Reading a Ferredoxin-Domain Binder, One Mutation at a Time

Our target today is a (2Fe-2S) ferredoxin domain-containing protein from Hyphomicrobiales, and the binder is an antibody Fv, a heavy-chain and a light-chain variable domain, each numbered sequentially along the chain shown.

Target sequence: MHTKQKAIRQVKSEWRDVVLVCRKCSKKLDGGFGPDGKTSFVKALRRVLPSPKGKARKRPQMILEVGCFDVCPKGAVVALRADRPGGWLIIPKGTPIDEAARQLGLQPGTEPPEAGESAG

Starting design: VH: EVQLQQSGPVLVKPGASVKISCKASGYTFTYYAMHWVRQSNGKSLEWIGRIAPDSGGTSYKHNFKDKASLTVDKSSSTAYMELHSLTSEDSAVYYCARESFDYWGQGTTLTVSS VL: QAVVTQESALTTSPGETVTLTCRSSTGAITTSHSVNWVQEKPDHLFTGLIAGITLRDPGVPARFSGSLIGDKAALTITGAQTEDEAIYFCALRLGFHWVFGGGTKLTVL

Predicted structure:
Amino acid sequence: MHTKQKAIRQVKSEWRDVVLVCRKCSKKLDGGFGPDGKTSFVKALRRVLPSPKGKARKRPQMILEVGCFDVCPKGAVVALRADRPGGWLIIPKGTPIDEAARQLGLQPGTEPPEAGESAG
Amino acid sequence: EVQLQQSGPVLVKPGASVKISCKASGYTFTYYAMHWVRQSNGKSLEWIGRIAPDSGGTSYKHNFKDKASLTVDKSSSTAYMELHSLTSEDSAVYYCARESFDYWGQGTTLTVSS
Amino acid sequence: QAVVTQESALTTSPGETVTLTCRSSTGAITTSHSVNWVQEKPDHLFTGLIAGITLRDPGVPARFSGSLIGDKAALTITGAQTEDEAIYFCALRLGFHWVFGGGTKLTVL
Repeated sequence: MHTKQKAIRQVKSEWRDVVLVCRKCSKKLDGGFGPDGKTSFVKALRRVLPSPKGKARKRPQMILEVGCFDVCPKGAVVALRADRPGGWLIIPKGTPIDEAARQLGLQPGTEPPEAGESAG
Repeated sequence: EVQLQQSGPVLVKPGASVKISCKASGYTFTYYAMHWVRQSNGKSLEWIGRIAPDSGGTSYKHNFKDKASLTVDKSSSTAYMELHSLTSEDSAVYYCARESFDYWGQGTTLTVSS
Repeated sequence: QAVVTQESALTTSPGETVTLTCRSSTGAITTSHSVNWVQEKPDHLFTGLIAGITLRDPGVPARFSGSLIGDKAALTITGAQTEDEAIYFCALRLGFHWVFGGGTKLTVL
């Protein structure tokens, strides 16, 4: 048997919240978020969320950039929750990132850094 | 828990400068802007400005642009506000507040008196 | 230069519903704006209540809610309690700048 056809199997993940962000809107905006207004939405958002040590499938809150949503707001990004696919949010540049996270139903980290901190 | 601990009260003469500190703990200091706000006569709040601790970038309300200078020390998670050319009209309680105004320092009373 | 206006004082009783408003001189407050609400209790104790017009900060009692009413932002306390006696400020975001209202003194008798 030189090639084996494998059956479909499951791999467990701990994802609970999945947020989709329009890549095209994020690229056109070129920053707009974070304390200095120069951080991309996805990077700023990931920073303030709990981030358990380890692989991506261990994260309870996952942020994914995806293709064009066919809505191109000026000076803003488009994002949505995967479990509410009809509820798109237009998030203007300069929106405080913790406010944006909460509008997306995410819980910004208020725990001590070591709870979500990796070594170093 | 998030805490913002400010330096103690200050009494100075007109024309002096003062530097107020705000030490942050309980969160990643560089991920959130720090705001400075003053309260005059125990009533109104006036936004002074904000600083981005990761880059040092600042934004000021127009009338505070030459009055206040915001800085940070990332290694000690401390934000600073220096106030210049003080007059009696600058007597107030000064606060630091984390982005979105969810957590505030205890306030620093500044008295400018002849 | 934007001016943010609030009622100077309101009186309510325990168990009653009271609504505080926040108006901008620059025009109607809409869902595209950020308005935050902050509570000041005696000895300069400031606590955030609401961010982004509607988002209750963690640990804030459910009786506090934020909304839009017409062209104003509003803070509603449903079933006011005596410990809610405080001064309430709204703050309007304009880009990276913020403008505070004059504050509303709420008395609960």

Every structure and every verdict on binding here is computed, and nothing has been measured in the laboratory.

We begin in the third binding loop of the light-chain, with the mutation F96L. This variant is predicted to be deleterious, so the baseline stays as it is. In the baseline, light-chain Phe96 lies against target Gly37 and Gly94. With leucine there, the model no longer settles on a confident placement of the binder, so there are no new contacts to read. A plausible reason is the loss of the flat aromatic ring, which can rest against glycines that have no side chains of their own.

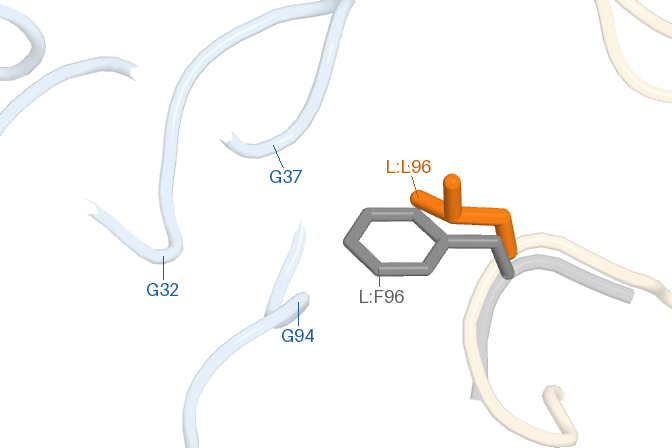
Light-chain F96L, with the old side chain in gray, the new one in orange and target residues Gly32, Gly37 and Gly94 in blue. The close-ups each come from a single predicted structure, whose polar contacts are dashed; a bond that most other predictions lack is treated as absent in the text.

Now the second heavy-chain loop, and the mutation S55M. It is predicted to be strongly deleterious, and the baseline is kept. Heavy-chain Ser55 only grazes target Asp36 at this stage, and the methionine variant has no reliable modelled interface to compare. My inference is that a long, greasy side chain is a poor neighbor for a charged aspartate, where a small polar serine is at ease.

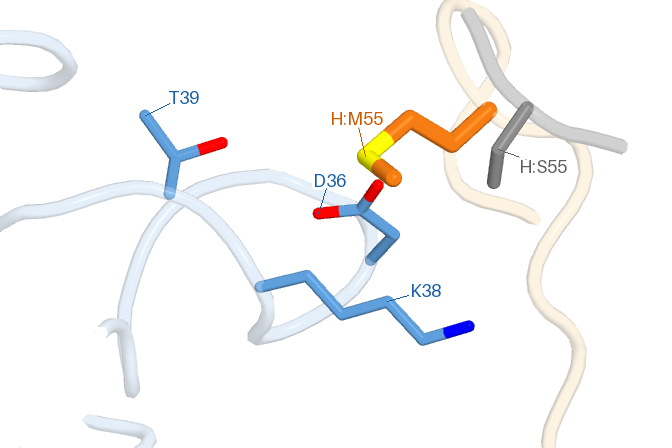
Heavy-chain S55M laid onto the earlier design's pose, with target residues Asp36, Lys38 and Thr39.

The following variant carries Y27M, in the first heavy-chain loop. The mutation is predicted to be deleterious and is not carried forward. Heavy-chain Tyr27 makes no lasting contact with the target in the baseline, and the methionine version is not placed with confidence. The contacts therefore don't explain this result, and I leave it unexplained.

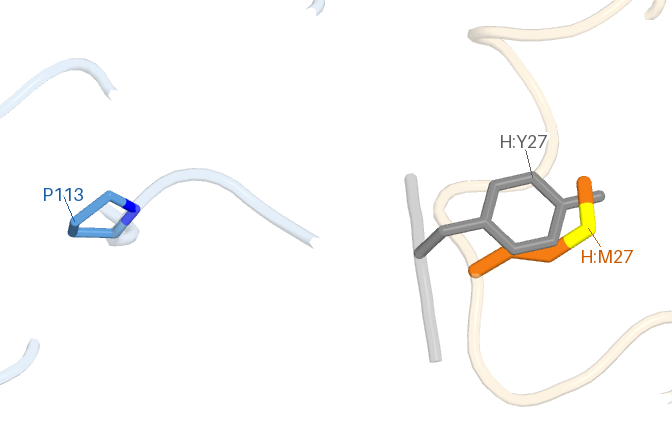
Heavy-chain Y27M, shown with target residue Pro113.

Next comes a triple variant on the heavy-chain: R50L + A52E + S100Y. Together, these mutations are predicted to be strongly deleterious, and the baseline is unchanged. Before the change, heavy-chain Arg50 hydrogen-bonds through its side chain to the backbone of target Pro35, Ala52 sits against target Pro35 and Asp36, and Ser100, in the third loop, hydrogen-bonds to target Asp98. Afterward, none of the three has a trustworthy modelled position. Bringing a glutamate close to target Asp36 may add repulsion between like charges, but the three mutations arrive together, so we can't say which one does the harm.

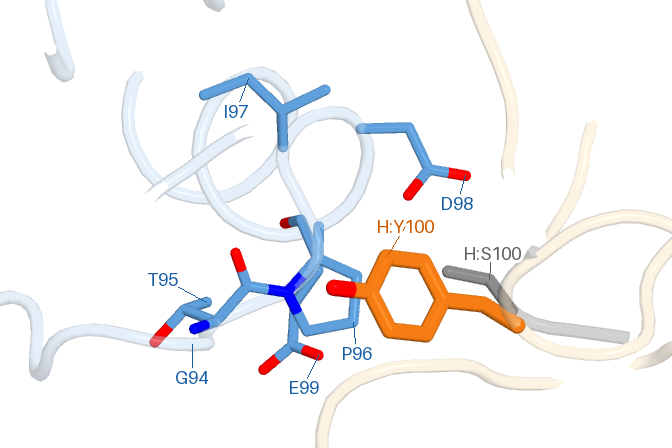
Heavy-chain S100Y laid onto the earlier design's pose, with target residues Gly94, Thr95, Pro96, Ile97, Asp98 and Glu99.

Over to the first light-chain loop, where the mutation is S34H. The prediction is strongly deleterious, and serine stays in the baseline. Light-chain Ser34 hydrogen-bonds to target Glu99. Histidine can also form hydrogen bonds, so losing that ability is not an obvious explanation. Its larger ring may simply be too big for the space serine occupies, though the variant yields no dependable interface in which to check this.

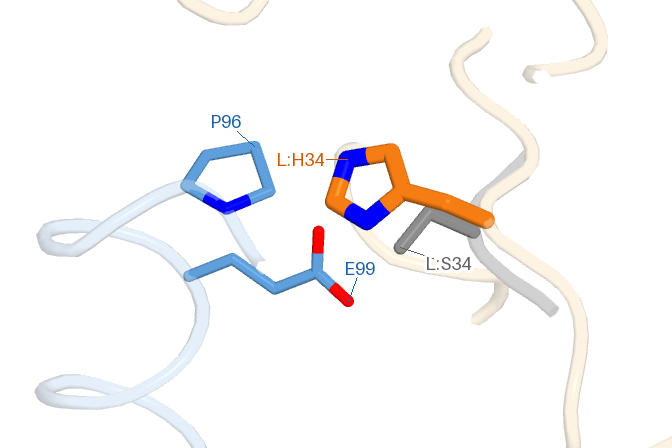
Light-chain S34H laid onto the earlier design's pose, with target residues Pro96 and Glu99.

In the third light-chain loop, consider R93H. This one is predicted to be strongly deleterious, and we return to the baseline. Light-chain Arg93 does several jobs there: its side chain hydrogen-bonds to the backbone of target Gly94 and to target Thr95, and it also rests on target Pro96. The histidine variant gives no clear placement. Histidine is shorter than arginine, so it probably can't cover the same set of contacts.

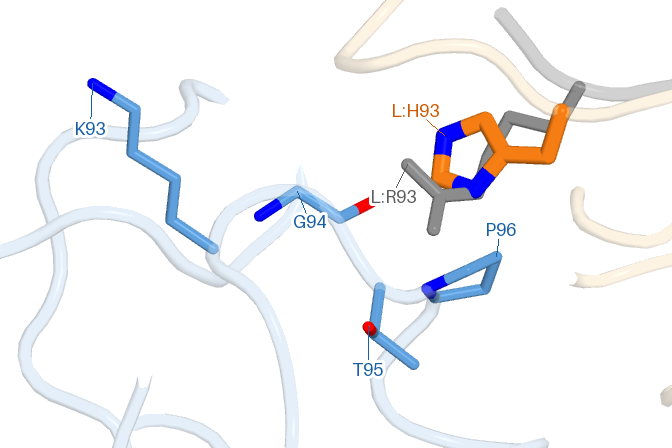
Light-chain R93H, with target residues Lys93, Gly94, Thr95 and Pro96.

A very small change follows, A33G in the first heavy-chain loop. Small as it is, the mutation is predicted to be strongly deleterious, and the baseline holds. Heavy-chain Ala33 sits against target Pro35. Glycine removes only a methyl group, but that methyl is the whole side chain, and losing its nonpolar contact with the proline is a likely part of the cost. The model offers no firm interface for the glycine version.

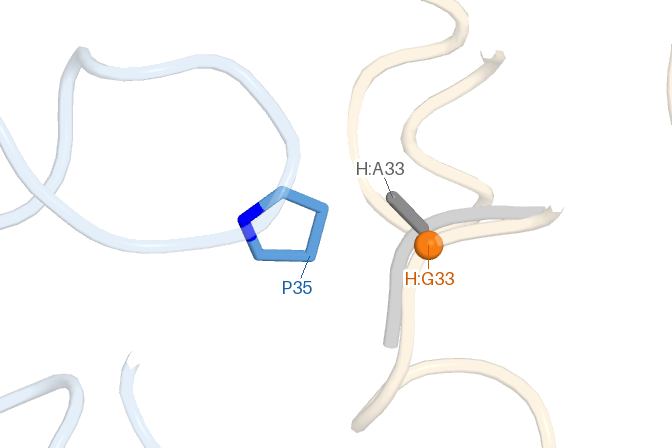
Heavy-chain A33G laid onto the earlier design's pose, with target residue Pro35.

Back at light-chain position 34, the mutation is now S34F. It is predicted to be strongly deleterious, and the baseline keeps its serine. The contact at stake is the same hydrogen bond from light-chain Ser34 to target Glu99, and once more the altered design can't be placed confidently. Phenylalanine can't make that bond with its side chain, whereas histidine might have. What the two replacements share is a bulky ring, so size is the inference that fits both.

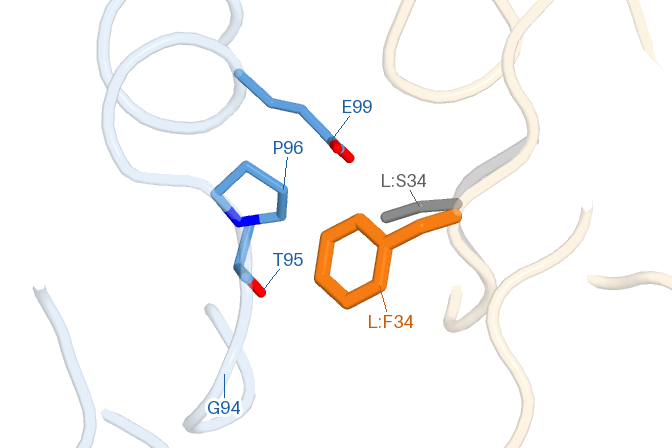
Light-chain S34F laid onto the earlier design's pose, with target residues Gly94, Thr95, Pro96 and Glu99.

The next mutation keeps the charge and changes the length: D54E, in the second heavy-chain loop. The variant is predicted to be strongly deleterious, and the baseline is retained. Heavy-chain Asp54 forms a salt bridge with target Arg47 while sitting uncomfortably near target Asp36, which carries the same negative charge. Glutamate is just as negative, so charge alone doesn't account for the result. The extra length is the likelier culprit, although no confident model shows where the glutamate goes.

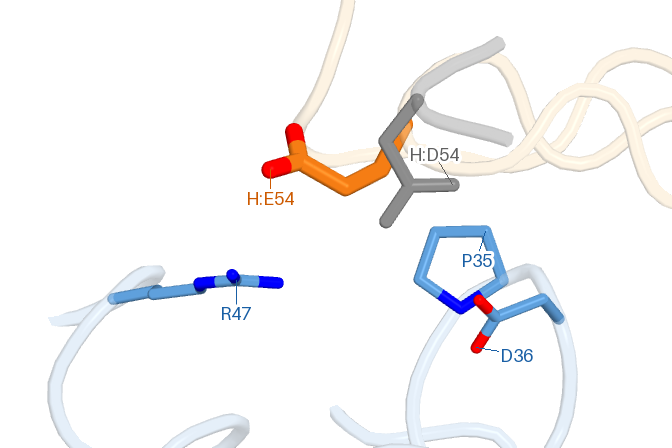
Heavy-chain D54E laid onto the earlier design's pose, with target residues Pro35, Asp36 and Arg47.

Returning to the first heavy-chain loop, we test Y32R. This mutation is predicted to be beneficial, and it is carried into a new baseline. Heavy-chain Tyr32 lies against target Val48 and Asp98. Arginine keeps both of those contacts and adds a salt bridge with target Asp98. Heavy-chain Arg98 gains a salt bridge to the same aspartate, while heavy-chain Ser100 gives up its hydrogen bond there. The natural inference is that a positive side chain suits this acidic spot better than a neutral ring does.

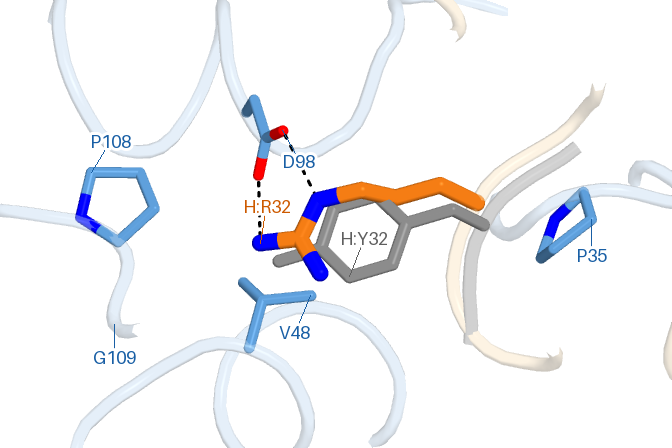
Heavy-chain Y32R, with target residues Pro35, Val48, Asp98, Pro108 and Gly109.

On that new baseline, the light-chain mutation L55F changes the second loop. It is predicted to be deleterious, and leucine remains. Here the model does show us the altered interface. Light-chain Leu55 touches target Glu99, Arg102 and Gln103, and its backbone hydrogen-bonds to target Arg102. Phe55 keeps only the contact with Gln103. The neighboring light-chain Arg56 also loses a backbone hydrogen bond to target Arg102, and light-chain Pro58 moving onto that arginine doesn't appear to make up the difference. The larger, stiffer ring seems to fit this helix surface less well.

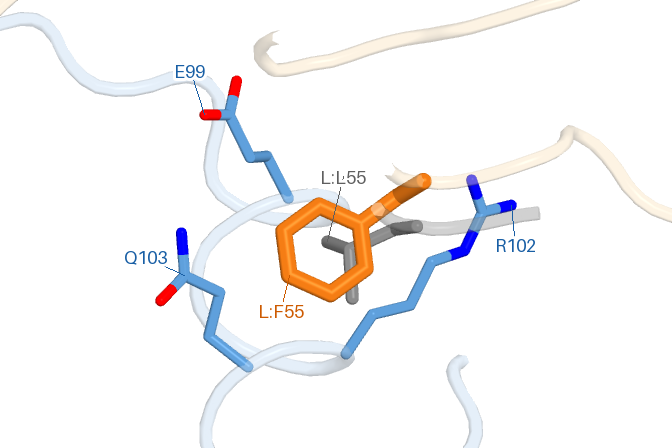
Light-chain L55F, with target residues Glu99, Arg102 and Gln103.

In the second heavy-chain loop, the mutation is P53I. The verdict is that it is predicted to be strongly deleterious, so proline stays in the baseline. Heavy-chain Pro53 makes only slight contact with target Pro35, too little to explain so large an effect. Proline stiffens a loop in a way isoleucine doesn't, which may matter here, but no confident model of the variant backs that up.

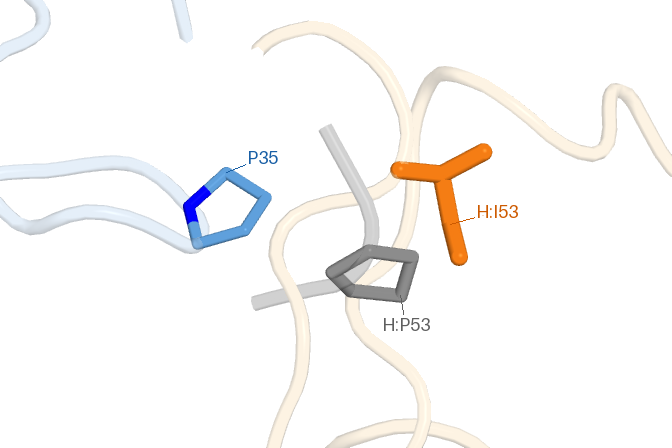
Heavy-chain P53I, with target residue Pro35.

Now T30I, in the first heavy-chain loop. The mutation is predicted to be beneficial and joins Y32R in the baseline. The contacts give little reason for it: threonine and isoleucine both just brush target Pro35, and heavy-chain Arg32 even loses its packing against target Asp98. I would take the gain as a prediction without a visible cause.

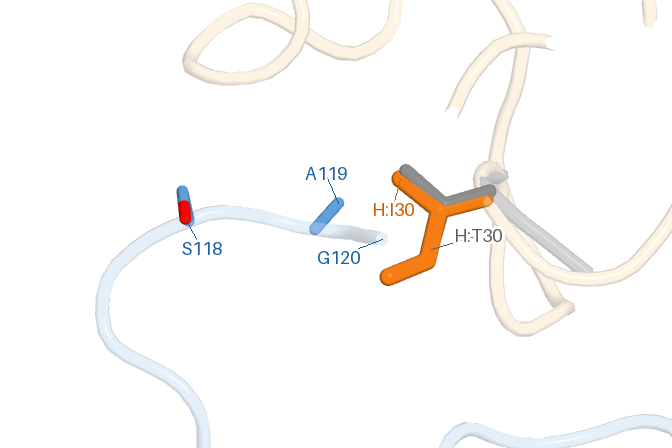
Heavy-chain T30I, with target residues Ser118, Ala119 and Gly120.

Another triple variant combines heavy-chain T28N + heavy-chain G57S + light-chain W98A. As a set, these are predicted to be beneficial, and all three enter the baseline. Their own contacts are slight. Asn28 grazes target Glu111, where Thr28 also reached Pro112 and Pro113; Ser57 now brushes target Asp36; and Ala98 gives up a faint touch on target Pro96. Elsewhere, heavy-chain Ser100 gains a hydrogen bond to target Glu99 and light-chain Ala51 comes to rest on that same residue. Against this, light-chain Ser34 loses its bond to Glu99, and heavy-chain Arg32 and light-chain Arg93 lose bonds to the backbones of target Gly109 and Gly94. The balance doesn't tell us which mutation helps.

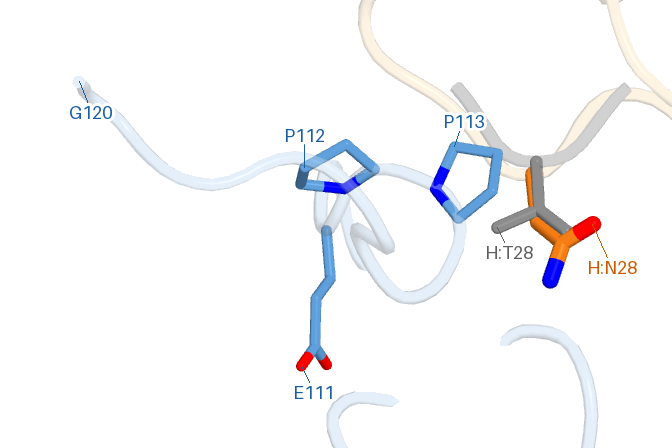
Heavy-chain T28N, with target residues Glu111, Pro112, Pro113 and Gly120.

We come back to heavy-chain position 32 with R32G. This mutation is predicted to be strongly deleterious, and arginine stays. In the baseline, heavy-chain Arg32 lies against target Val48 and forms a salt bridge with target Asp98. Glycine has no side chain to do either, which is a sufficient inference even though the variant has no confident pose of its own.

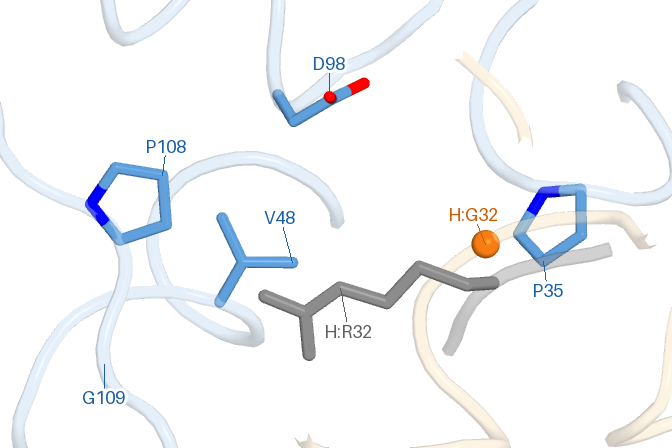
Heavy-chain R32G, with target residues Pro35, Val48, Asp98, Pro108 and Gly109.

The best design overall is therefore the baseline carrying heavy-chain T28N + T30I + Y32R + G57S and light-chain W98A. It is predicted to be far better than the start, with moderate confidence in its modelled interface.

Final design: VH: EVQLQQSGPVLVKPGASVKISCKASGYNFIYRAMHWVRQSNGKSLEWIGRIAPDSGSTSYKHNFKDKASLTVDKSSSTAYMELHSLTSEDSAVYYCARESFDYWGQGTTLTVSS VL: QAVVTQESALTTSPGETVTLTCRSSTGAITTSHSVNWVQEKPDHLFTGLIAGITLRDPGVPARFSGSLIGDKAALTITGAQTEDEAIYFCALRLGFHAVFGGGTKLTVL

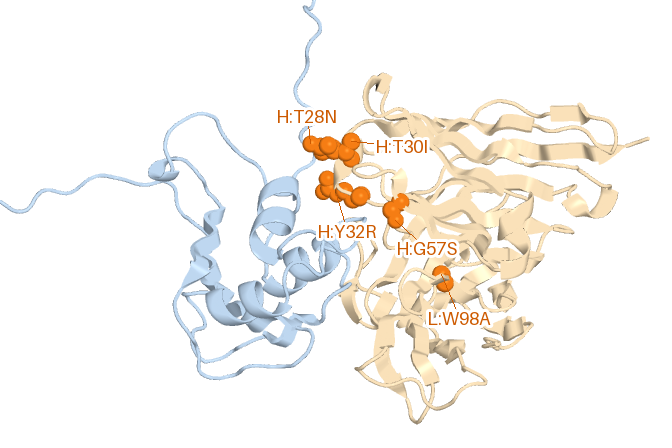
The whole final complex, with the target in pale blue, the binder in pale orange and the side chains that differ from the start as orange spheres.

So what does this target want from a binder? At its acidic helix, the predictions favor a positive side chain at heavy-chain position 32: arginine beats tyrosine, and glycine fails badly. Heavy-chain Arg98 reaches the same target Asp98. Around target Pro35 and Asp36, they favor small, well-fitted residues: alanine at heavy-chain 33, aspartate rather than the longer glutamate at 54, and serine at 55, which hydrogen-bonds to Asp36 in the final model. Arg50 and Ala52 also contact this patch, but they were changed only together with Ser100, so their separate worth is unknown.

On the light-chain, the predictions favor leucine at 55 against target Glu99, Arg102 and Gln103, and arginine at 93 beside target Pro96. They also favor phenylalanine over leucine at 96 and a small residue at 34, though the contacts that first seemed to explain those two are missing from the final model. What to avoid is bulky rings at light-chain 34 and 55, a greasy side chain at heavy-chain 55, and extra negative charge near Asp36, the last being a caution from chemistry more than a tested result. Heavy-chain Tyr27 and Pro53 are also best left alone, even though their contacts don't tell us why.